# A nanobody against a Chloroflexota thymidylate synthase

An aspartate sits in the short loop between a strand and a helix, with a pair of tyrosines just before it and glutamates and leucines nearby. This is the site on our target, a thymidylate synthase from Chloroflexota, of which the sequence shown may be a single domain. The binder is a nanobody.

Target sequence: MNALSNNIGAPDITAQSIITATPNQVSSTLGEEAAILDPEQGEYYGLDEVGALIWNTIQQPATVAAICAVVMAEYDVEPAECEADVIALVSELHNAGLVEVK

Starting nanobody: QVQLVESGGGSVQAGGSLRLSCAASGSISSFLVVGWFRQAPGKEREGVAALFIRSGLPYYANSVKGRFTVSLDNAKNTVYLQMNSLKPEDTALYYCAAIKSARFSRLQEEDFDYWGQGTQVTVSA

The predicted pose of the binder on its target:
């Protein structure tokens, strides 16, 4: 485990973290998948069905716990597994600059 | 064990057309994305086009937009790259590549799990 940061702000994502998509990308959903264009970086991203559900949920601020509730309403997954999967995806989105974490 | 096999490469004069094929040994509908990459002599490999298999959403590099079209034939388990208005700078070894399963993909070379051997395209002036 990495040492904890002394600064306020969040590399550590928890169930209570609030996740919001950043305002400067363009995305579209076709079928159950989604694509994201980051025009600043000129990069494209793809999301499978579960990723697209999560992405659509965070177009408005949502806690990780709230995102998990949305996912579990659609998919048969255990709460701890859902939380781990959501945190993993949000971490990747954050590293790509696509979400804010509070 | 999925294998991807490219075909359809060859030599054409500038302004000509070629259609590349990427056949999958397993079900192509199981992939998230199939993409085309190319590598010209002395250059780094670059992305050319990609297709989200289930949705049909395509992606093209700026250098090929309007000239190249990616498409899927589910019945033949094959993705095509139609290349029109070919230029000498399109000369390269063309690779088919695929992402089988990913919640999130950056559509960069390192995210593609499966790769074909490549098929040569040569465009003479």
């Amino acid at each position: 485990m990495n040492a904890l940061s002394n600064n306020i702000g969040a590399p550590d994502i928890t169930a209570q973290s609030i996740i919001t998509a950043t305002p400067n990308q363009v995305s579209s959903t076709l079928g159950e998948e989604a694509a994201i264009l980051d025009p600043e970086q000129g990069e494209y991203y793809g999301l499978d069905e579960v990723g697209a559900l999560i992405w659509n949920t965070i177009q408005q601020p949502a806690t990780v716990a709230a995102i998990c509730a949305v996912v579990m309403a659609e998919y048969d997954v255990e709460p701890a597994e859902c939380e781990a999967d959501v945190i993993a995806l949000v971490s990747e989105l954050h590293n790509a600059g696509l979400v804010e974490v509070k | 064990q999925v294998q991807l096999v490219e075909s359809g490469g060859g030599s054409v004069q500038a302004g000509g057309s070629l259609r590349l094929s990427c056949a999958a040994s397993g079900s192509i509908s199981s992939f998230l994305v199939v993409g085309w990459f190319r590598q010209a002599p002395g250059k780094e490999r670059e992305g050319v086009a990609a297709l989200f298999i289930r949705s049909g959403l395509p992606y093209y590099a700026n250098s090929v937009k309007g000239r190249f079209t990616v498409s899927l034939d589910n019945a033949k388990n094959t993705v095509y790259l139609q290349m029109n208005s070919l230029k000498p700078e399109d000369t390269a070894l063309y690779y088919c590549a695929a992402i089988k399963s990913a919640r999130f993909s950056r559509l960069q070379e390192e995210d593609f799990d499966y790769w074909g051997q490549g098929t040569q395209v040569t465009v003479s002036a």

Nothing here is measured: the structures are computed, and each effect on binding is a call based on how a model judges the interface. Residues are numbered sequentially along each chain, not by an antibody scheme. Every replacement is in the nanobody, and each candidate is compared with the parent sequence, the best design up to that point.

## The target's strands, facing CDR2 and CDR3

In CDR3, Ser105 makes a backbone-to-backbone hydrogen bond with the target's Gly46. What happens with S105H? Predicted affinity falls, and the model cannot place the nanobody with confidence. Histidine has the same backbone, so its ring is probably too bulky where the two chains run so close.

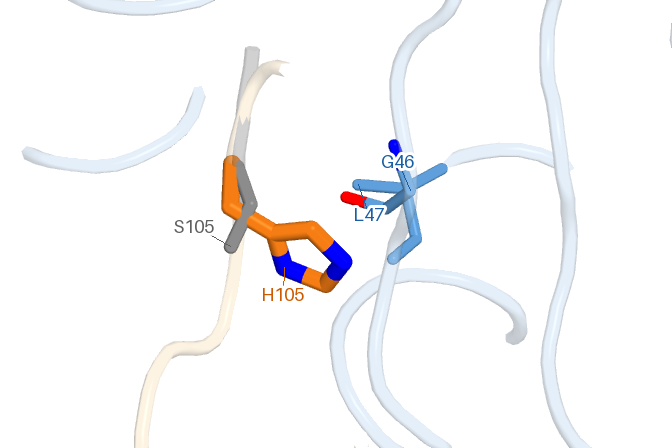
S105H beside target Gly46 and Leu47, with the old side chain gray, the new one orange and target residues blue. Only one of the repeated predictions is pictured each time, with dashes for its possible hydrogen bonds; the discussion ignores those that don't recur across predictions.

Ser55, in CDR2, rests against the target's Leu30 and hydrogen-bonds to its Glu33. How does S55E fare? This candidate is predicted to bind worse, and no reliable binding arrangement emerges. A negative charge next to Glu33 would plausibly turn an attraction into a repulsion.

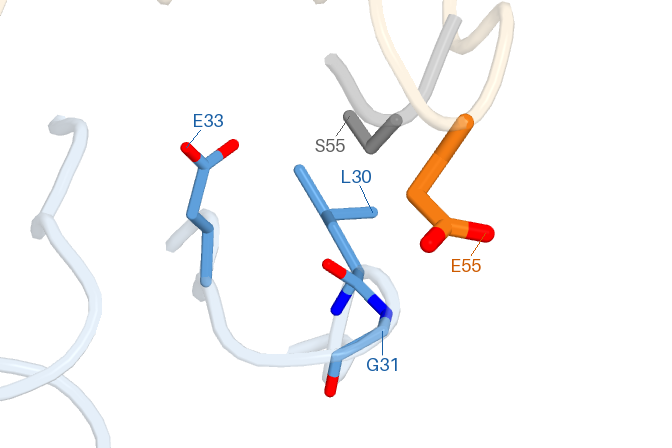
S55E with target Leu30, Gly31 and Glu33.

Nearby, the nanobody's Leu57 also leans on target Leu30. What does L57M do? Predicted affinity is higher, and this becomes the parent sequence. Methionine keeps Leu30 and reaches the target's Ala34, while the nanobody's Ser55 gains contact with Glu33 and its Tyr59 bonds to Ser28. A flexible, unbranched side chain may settle better across these strands.

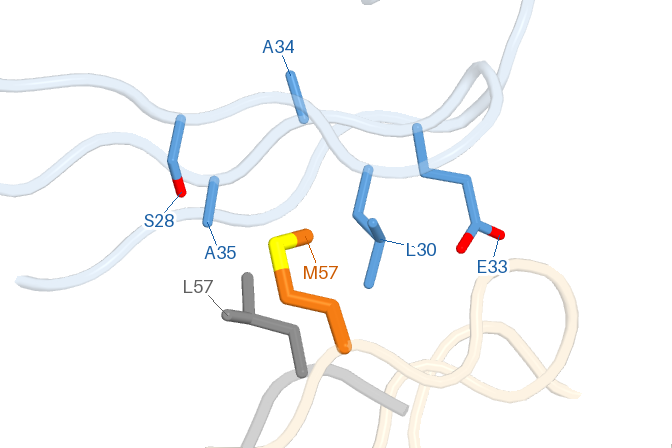
L57M with target Ser28, Leu30, Ala34 and Ala35.

The nanobody's Ile53 only grazes target Glu33, and Ser105 still bonds to Gly46. What about I53W + S105A? Predicted binding is improved, so both are carried forward. Trp53 has no lasting contact with the target, and Ala105 keeps the backbone bond, which evidently needs no hydroxyl. The contacts do not explain the gain, and neither replacement can be credited alone.

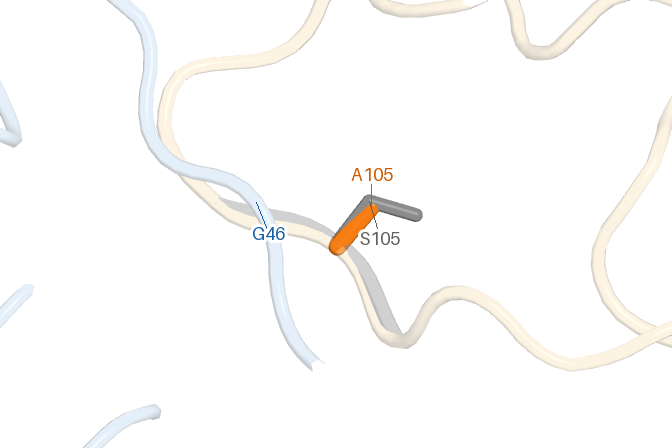
S105A beside target Gly46.

## The acidic loop and the tyrosines before it

Arg103 in CDR3 meets the target's Asp48 with a backbone bond and a salt bridge, and also touches Val50, Gly51 and Leu89. Ser55 is hydrogen-bonded to target Glu33. Where does S55N + R103S lead? Predicted affinity falls sharply. Asn55 lies against Leu30 without the bonds to Glu33, and Ser103 retains only a backbone hydrogen bond to Asp48. Either loss could be responsible.

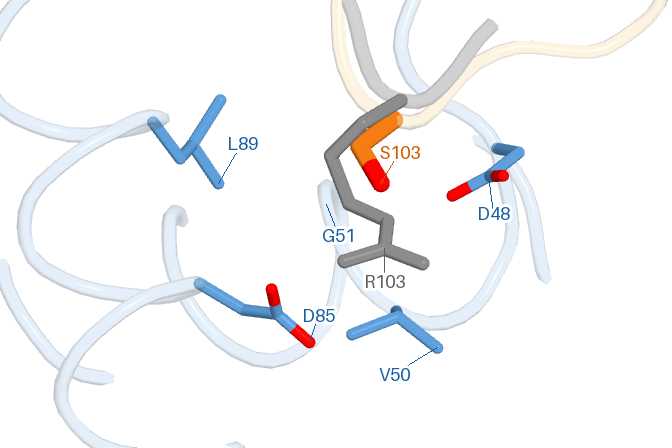
R103S with target Asp48, Val50, Gly51 and Leu89.

The nanobody's Leu107 pairs its backbone with target Tyr44 and lies across Tyr44, Tyr45 and Gly46. How does L107T compare? It is expected to hurt badly. Threonine keeps the backbone bond and even adds a hydrogen bond to Tyr44, but the packing disappears. Nonpolar cover here seems worth more than an extra polar contact.

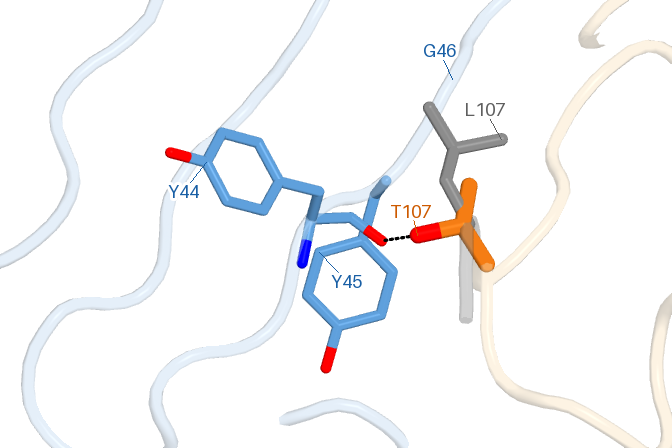
L107T with target Tyr44, Tyr45 and Gly46.

Next door, Arg106 forms a salt bridge with the target's Glu43 and rests on its Tyr45. What follows from R106Y? Predicted binding is essentially unchanged, and the parent sequence keeps arginine. Tyrosine gives up the bridge but stays against Tyr45, suggesting that a broad contact can serve without the charge.

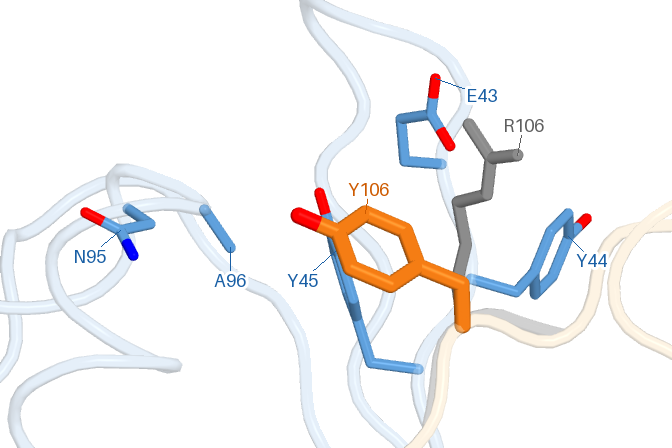
R106Y with target Glu43, Tyr44 and Tyr45.

## The surface between Glu33 and Asp48

Phe52 in CDR2 touches the target's Glu33, Ala35 and Gly46. What is the effect of F52L? Predicted affinity rises, giving a new parent sequence. Leucine itself touches only Glu33, but the nanobody's Ser55 now packs against Leu30 and Glu33, and its Met57 reaches Ser28. Some contacts with target Gly46 and Asp48 are lost, yet the smaller side chain may let CDR2 sit closer.

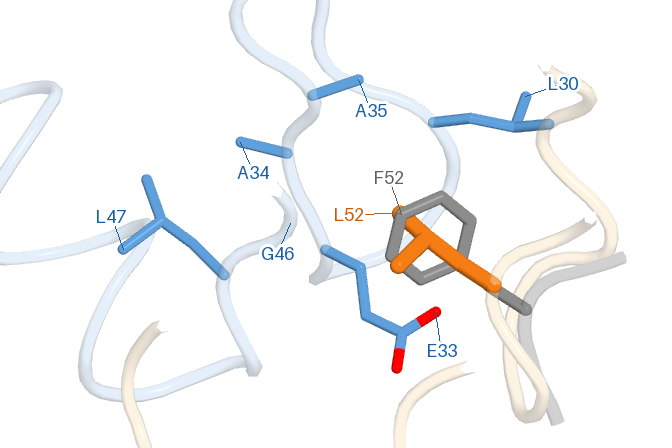
F52L with target Glu33, Ala35 and Gly46.

From CDR1, Leu32 presses against target Asp48. How does the interface respond to L32N? Predicted affinity is much lower, and the model finds no convincing placement. A polar group might seem a natural neighbour for aspartate, but leucine probably supplies nonpolar packing, perhaps within the nanobody too, that asparagine cannot.

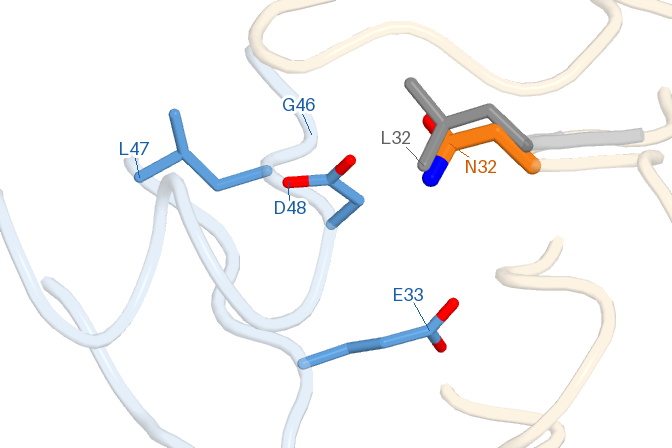
L32N with target Glu33, Gly46, Leu47 and Asp48.

## CDR3 along the strand from Glu43

In the current parent sequence, Arg106 simply rests on target Tyr45. What comes of R106T? This candidate is predicted to bind far worse. Threonine still touches Tyr45, but the nanobody's Leu107 loses that ring and its Gln108 stops packing against Glu43. Since tyrosine is tolerated at 106, the trouble is probably a short, branched side chain unsettling its neighbours.

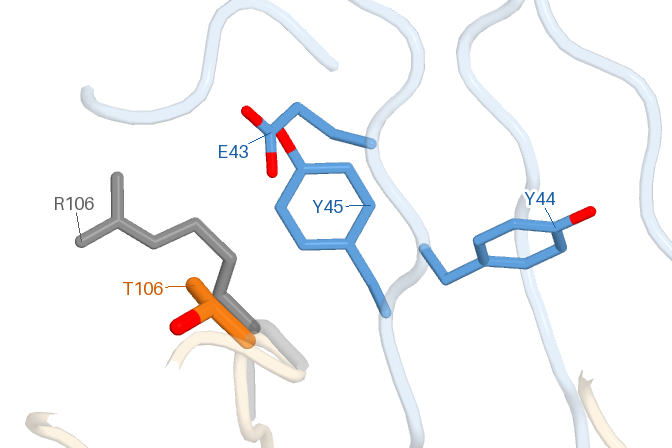
R106T with target Glu43, Tyr44 and Tyr45.

Arg103 now bridges to the target's Asp48 and Asp85, touches Val50 and keeps its backbone bond to Asp48. What should we expect of R103Q? Predicted binding is greatly reduced. Glutamine holds the backbone bond and packs against Asp48 and Val50, but the salt bridges are gone. It apparently offers nothing in their place, though this need not mean that only a charged residue can serve.

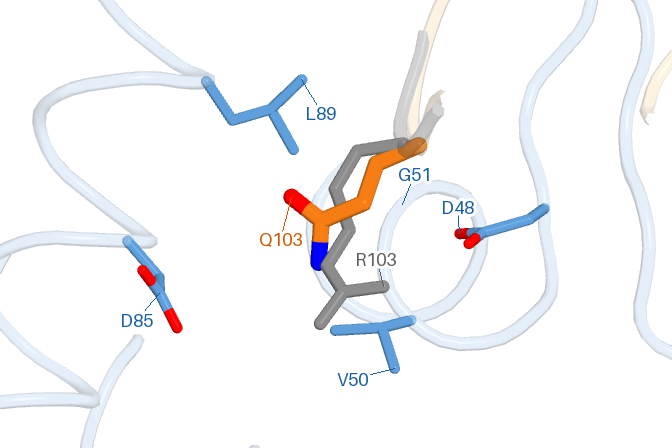
R103Q with target Asp48, Val50 and Asp85.

## Where CDR2 and CDR3 share the strands

The nanobody's Leu52 touches target Glu33, while Leu107 bonds to Tyr44 and covers both tyrosines. How does L52E + L107Y turn out? Predicted affinity drops steeply, with no dependable model of the complex. Glu52 could repel Glu33, or Tyr107 could crowd the target's rings; the pair cannot tell us which.

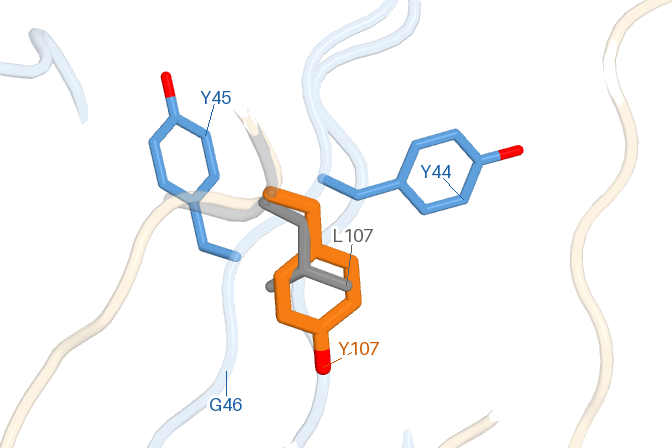
L107Y with target Tyr44, Tyr45 and Gly46.

Met57 now spans the target's Ser28, Thr29, Leu30 and Ala35, and the nanobody's Gln108 packs against and hydrogen-bonds to Glu43. What does M57I + Q108G bring? The pair is expected to hurt a great deal. Isoleucine reaches only Ser28 and Leu30, and glycine makes no steady contact. The nanobody's Arg106 regains its bridge to Glu43, apparently too little to offset the losses.

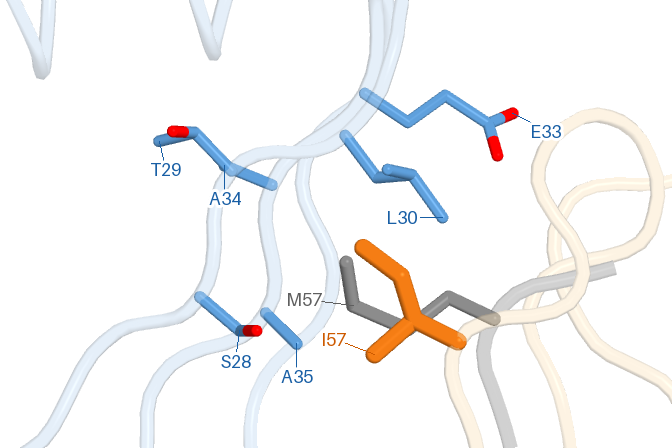
M57I with target Ser28, Thr29, Leu30 and Ala35.

The nanobody's Trp53 at most brushes target Glu33. What, then, of W53L? Predicted affinity is far lower. Leucine is just as distant from the target, but Met57 loses target Ser28 and, over in CDR3, Phe104 loses target Ala96. Direct contacts at 53 explain nothing, so tryptophan may be supporting the shape of the binding loops.

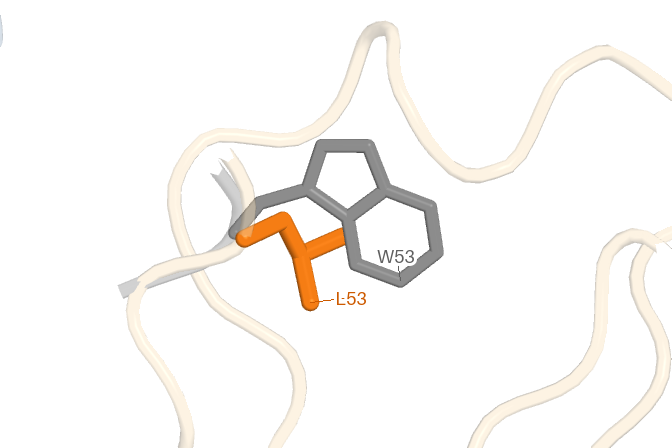
W53L, with no target residue close enough to be drawn.

## The helices and the two ends of the strand

Arg103 still bridges to the target's Asp48 and Asp85, and Gln108 still hydrogen-bonds to its Glu43. What happens with R103P + Q108R? The candidate is predicted to bind better and becomes the parent sequence. Proline keeps the backbone bond to Asp48 and packs against target Leu89, while Arg108 forms a salt bridge with Glu43. That bridge, the leucine contact or a stiffer loop could each help repay the bridges lost at 103.

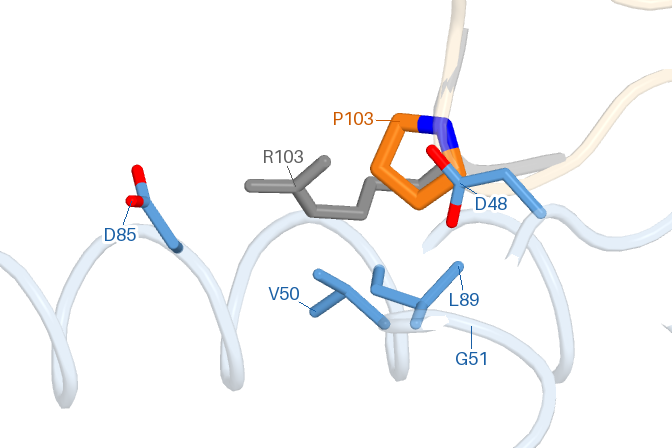
R103P with target Asp48, Asp85 and Leu89.

With Pro103 bonded to target Asp48 and touching Leu89, what does P103H change? Predicted affinity stays about level, so proline remains. Histidine preserves both contacts, adds a hydrogen bond and packing with Asp48, and reaches Val50. Proline's rigidity therefore seems dispensable. Both rings touch Leu89, which serine and glutamine do not, although those were tried in different parent sequences.

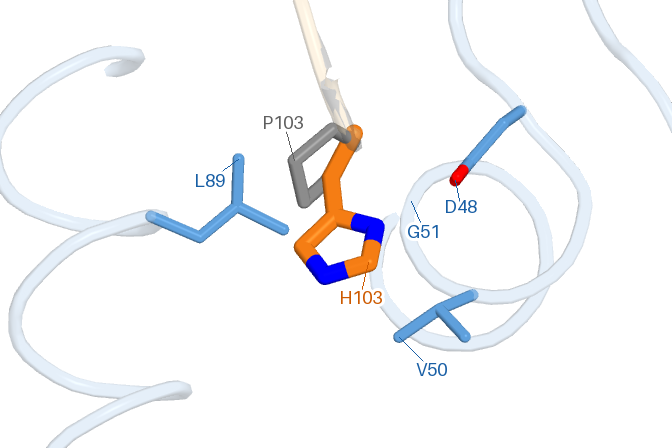
P103H with target Asp48, Val50 and Leu89.

The nanobody's Ala102 hardly meets target Asp48, whereas Phe104 fills a pocket lined by the target's Tyr45, Leu47, Leu89, Glu92, Leu93, Ala96 and Leu98. How does A102L + F104I fare? Predicted binding is strongly reduced. Leu102 gains no real contact, Ile104 misses Glu92, Ala96 and Leu98, and the nanobody's Tyr59 lets go of Ala35 and Tyr45. An underfilled pocket is the likeliest reason, though Leu102 may contribute.

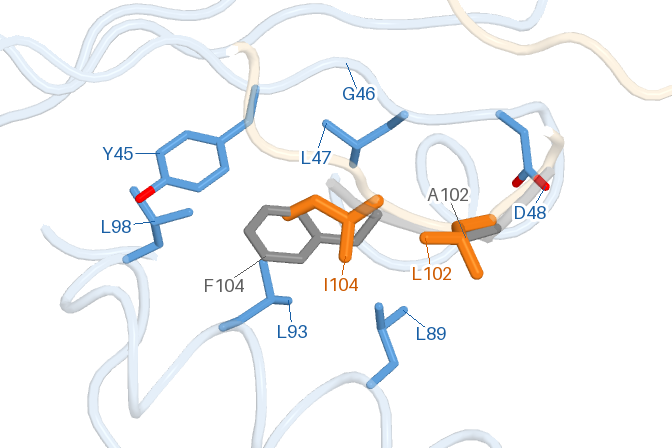
A102L + F104I with target Tyr45, Leu47, Asp48, Leu89, Leu93 and Leu98.

Leu32 lies against target Asp48, and Arg108 holds its bridge to target Glu43. What is the result of L32S + R108K? Predicted affinity falls a long way, and the nanobody has no trustworthy position on the target. Lysine preserves the charge, and asparagine alone at 32 gives a similar result, so suspicion falls on Ser32, without clearing Lys108.

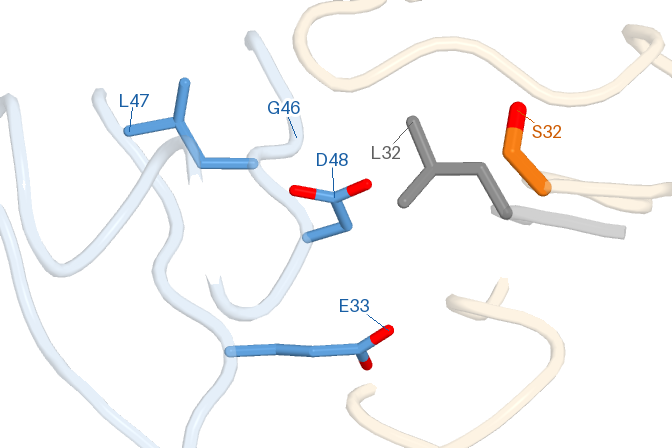
L32S with target Glu33, Gly46, Leu47 and Asp48.

## What this target asks of a binder

The best design overall carries F52L + I53W + L57M + R103P + S105A + Q108R. It is predicted to bind far better than the start, and its interface is modelled with confidence.

Final nanobody: QVQLVESGGGSVQAGGSLRLSCAASGSISSFLVVGWFRQAPGKEREGVAALLWRSGMPYYANSVKGRFTVSLDNAKNTVYLQMNSLKPEDTALYYCAAIKSAPFARLREEDFDYWGQGTQVTVSA

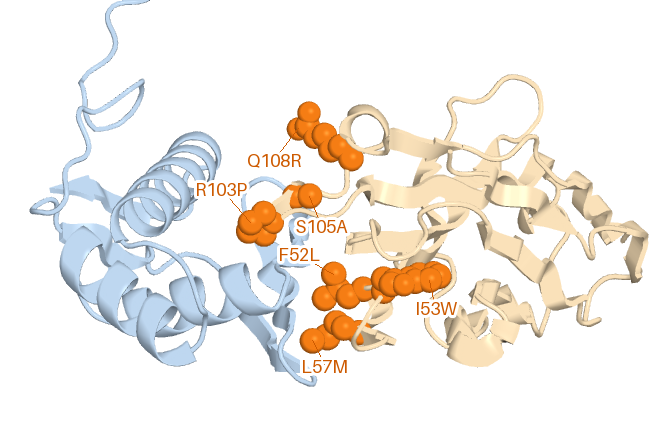
The whole final complex, with the target pale blue, the nanobody pale orange and side chains that differ from the start as orange spheres.

The predictions favor a CDR3 whose positions 103, 105 and 107 pair backbones with the target's Asp48, Gly46 and Tyr44. Along it they favor proline or histidine at 103 alongside Arg108, which faces target Glu43, and phenylalanine at 104 in the pocket between strand and helix. Position 105 does best small, 106 large enough to lie broadly on target Tyr45, and 107 as a leucine covering both tyrosines.

In the other loops, they favor leucine at 32 and 52, serine at 55 to bond with target Glu33, and methionine at 57 across the strands. Trp53 is worth keeping despite its distance from the target.

They argue against acidic side chains near target Glu33, bulk at 105, small polar residues at 32, threonine at 106 or 107, and glutamine in place of Arg103. Although the site is acidic, the predictions reward close nonpolar fit and backbone pairing more consistently than any one salt bridge.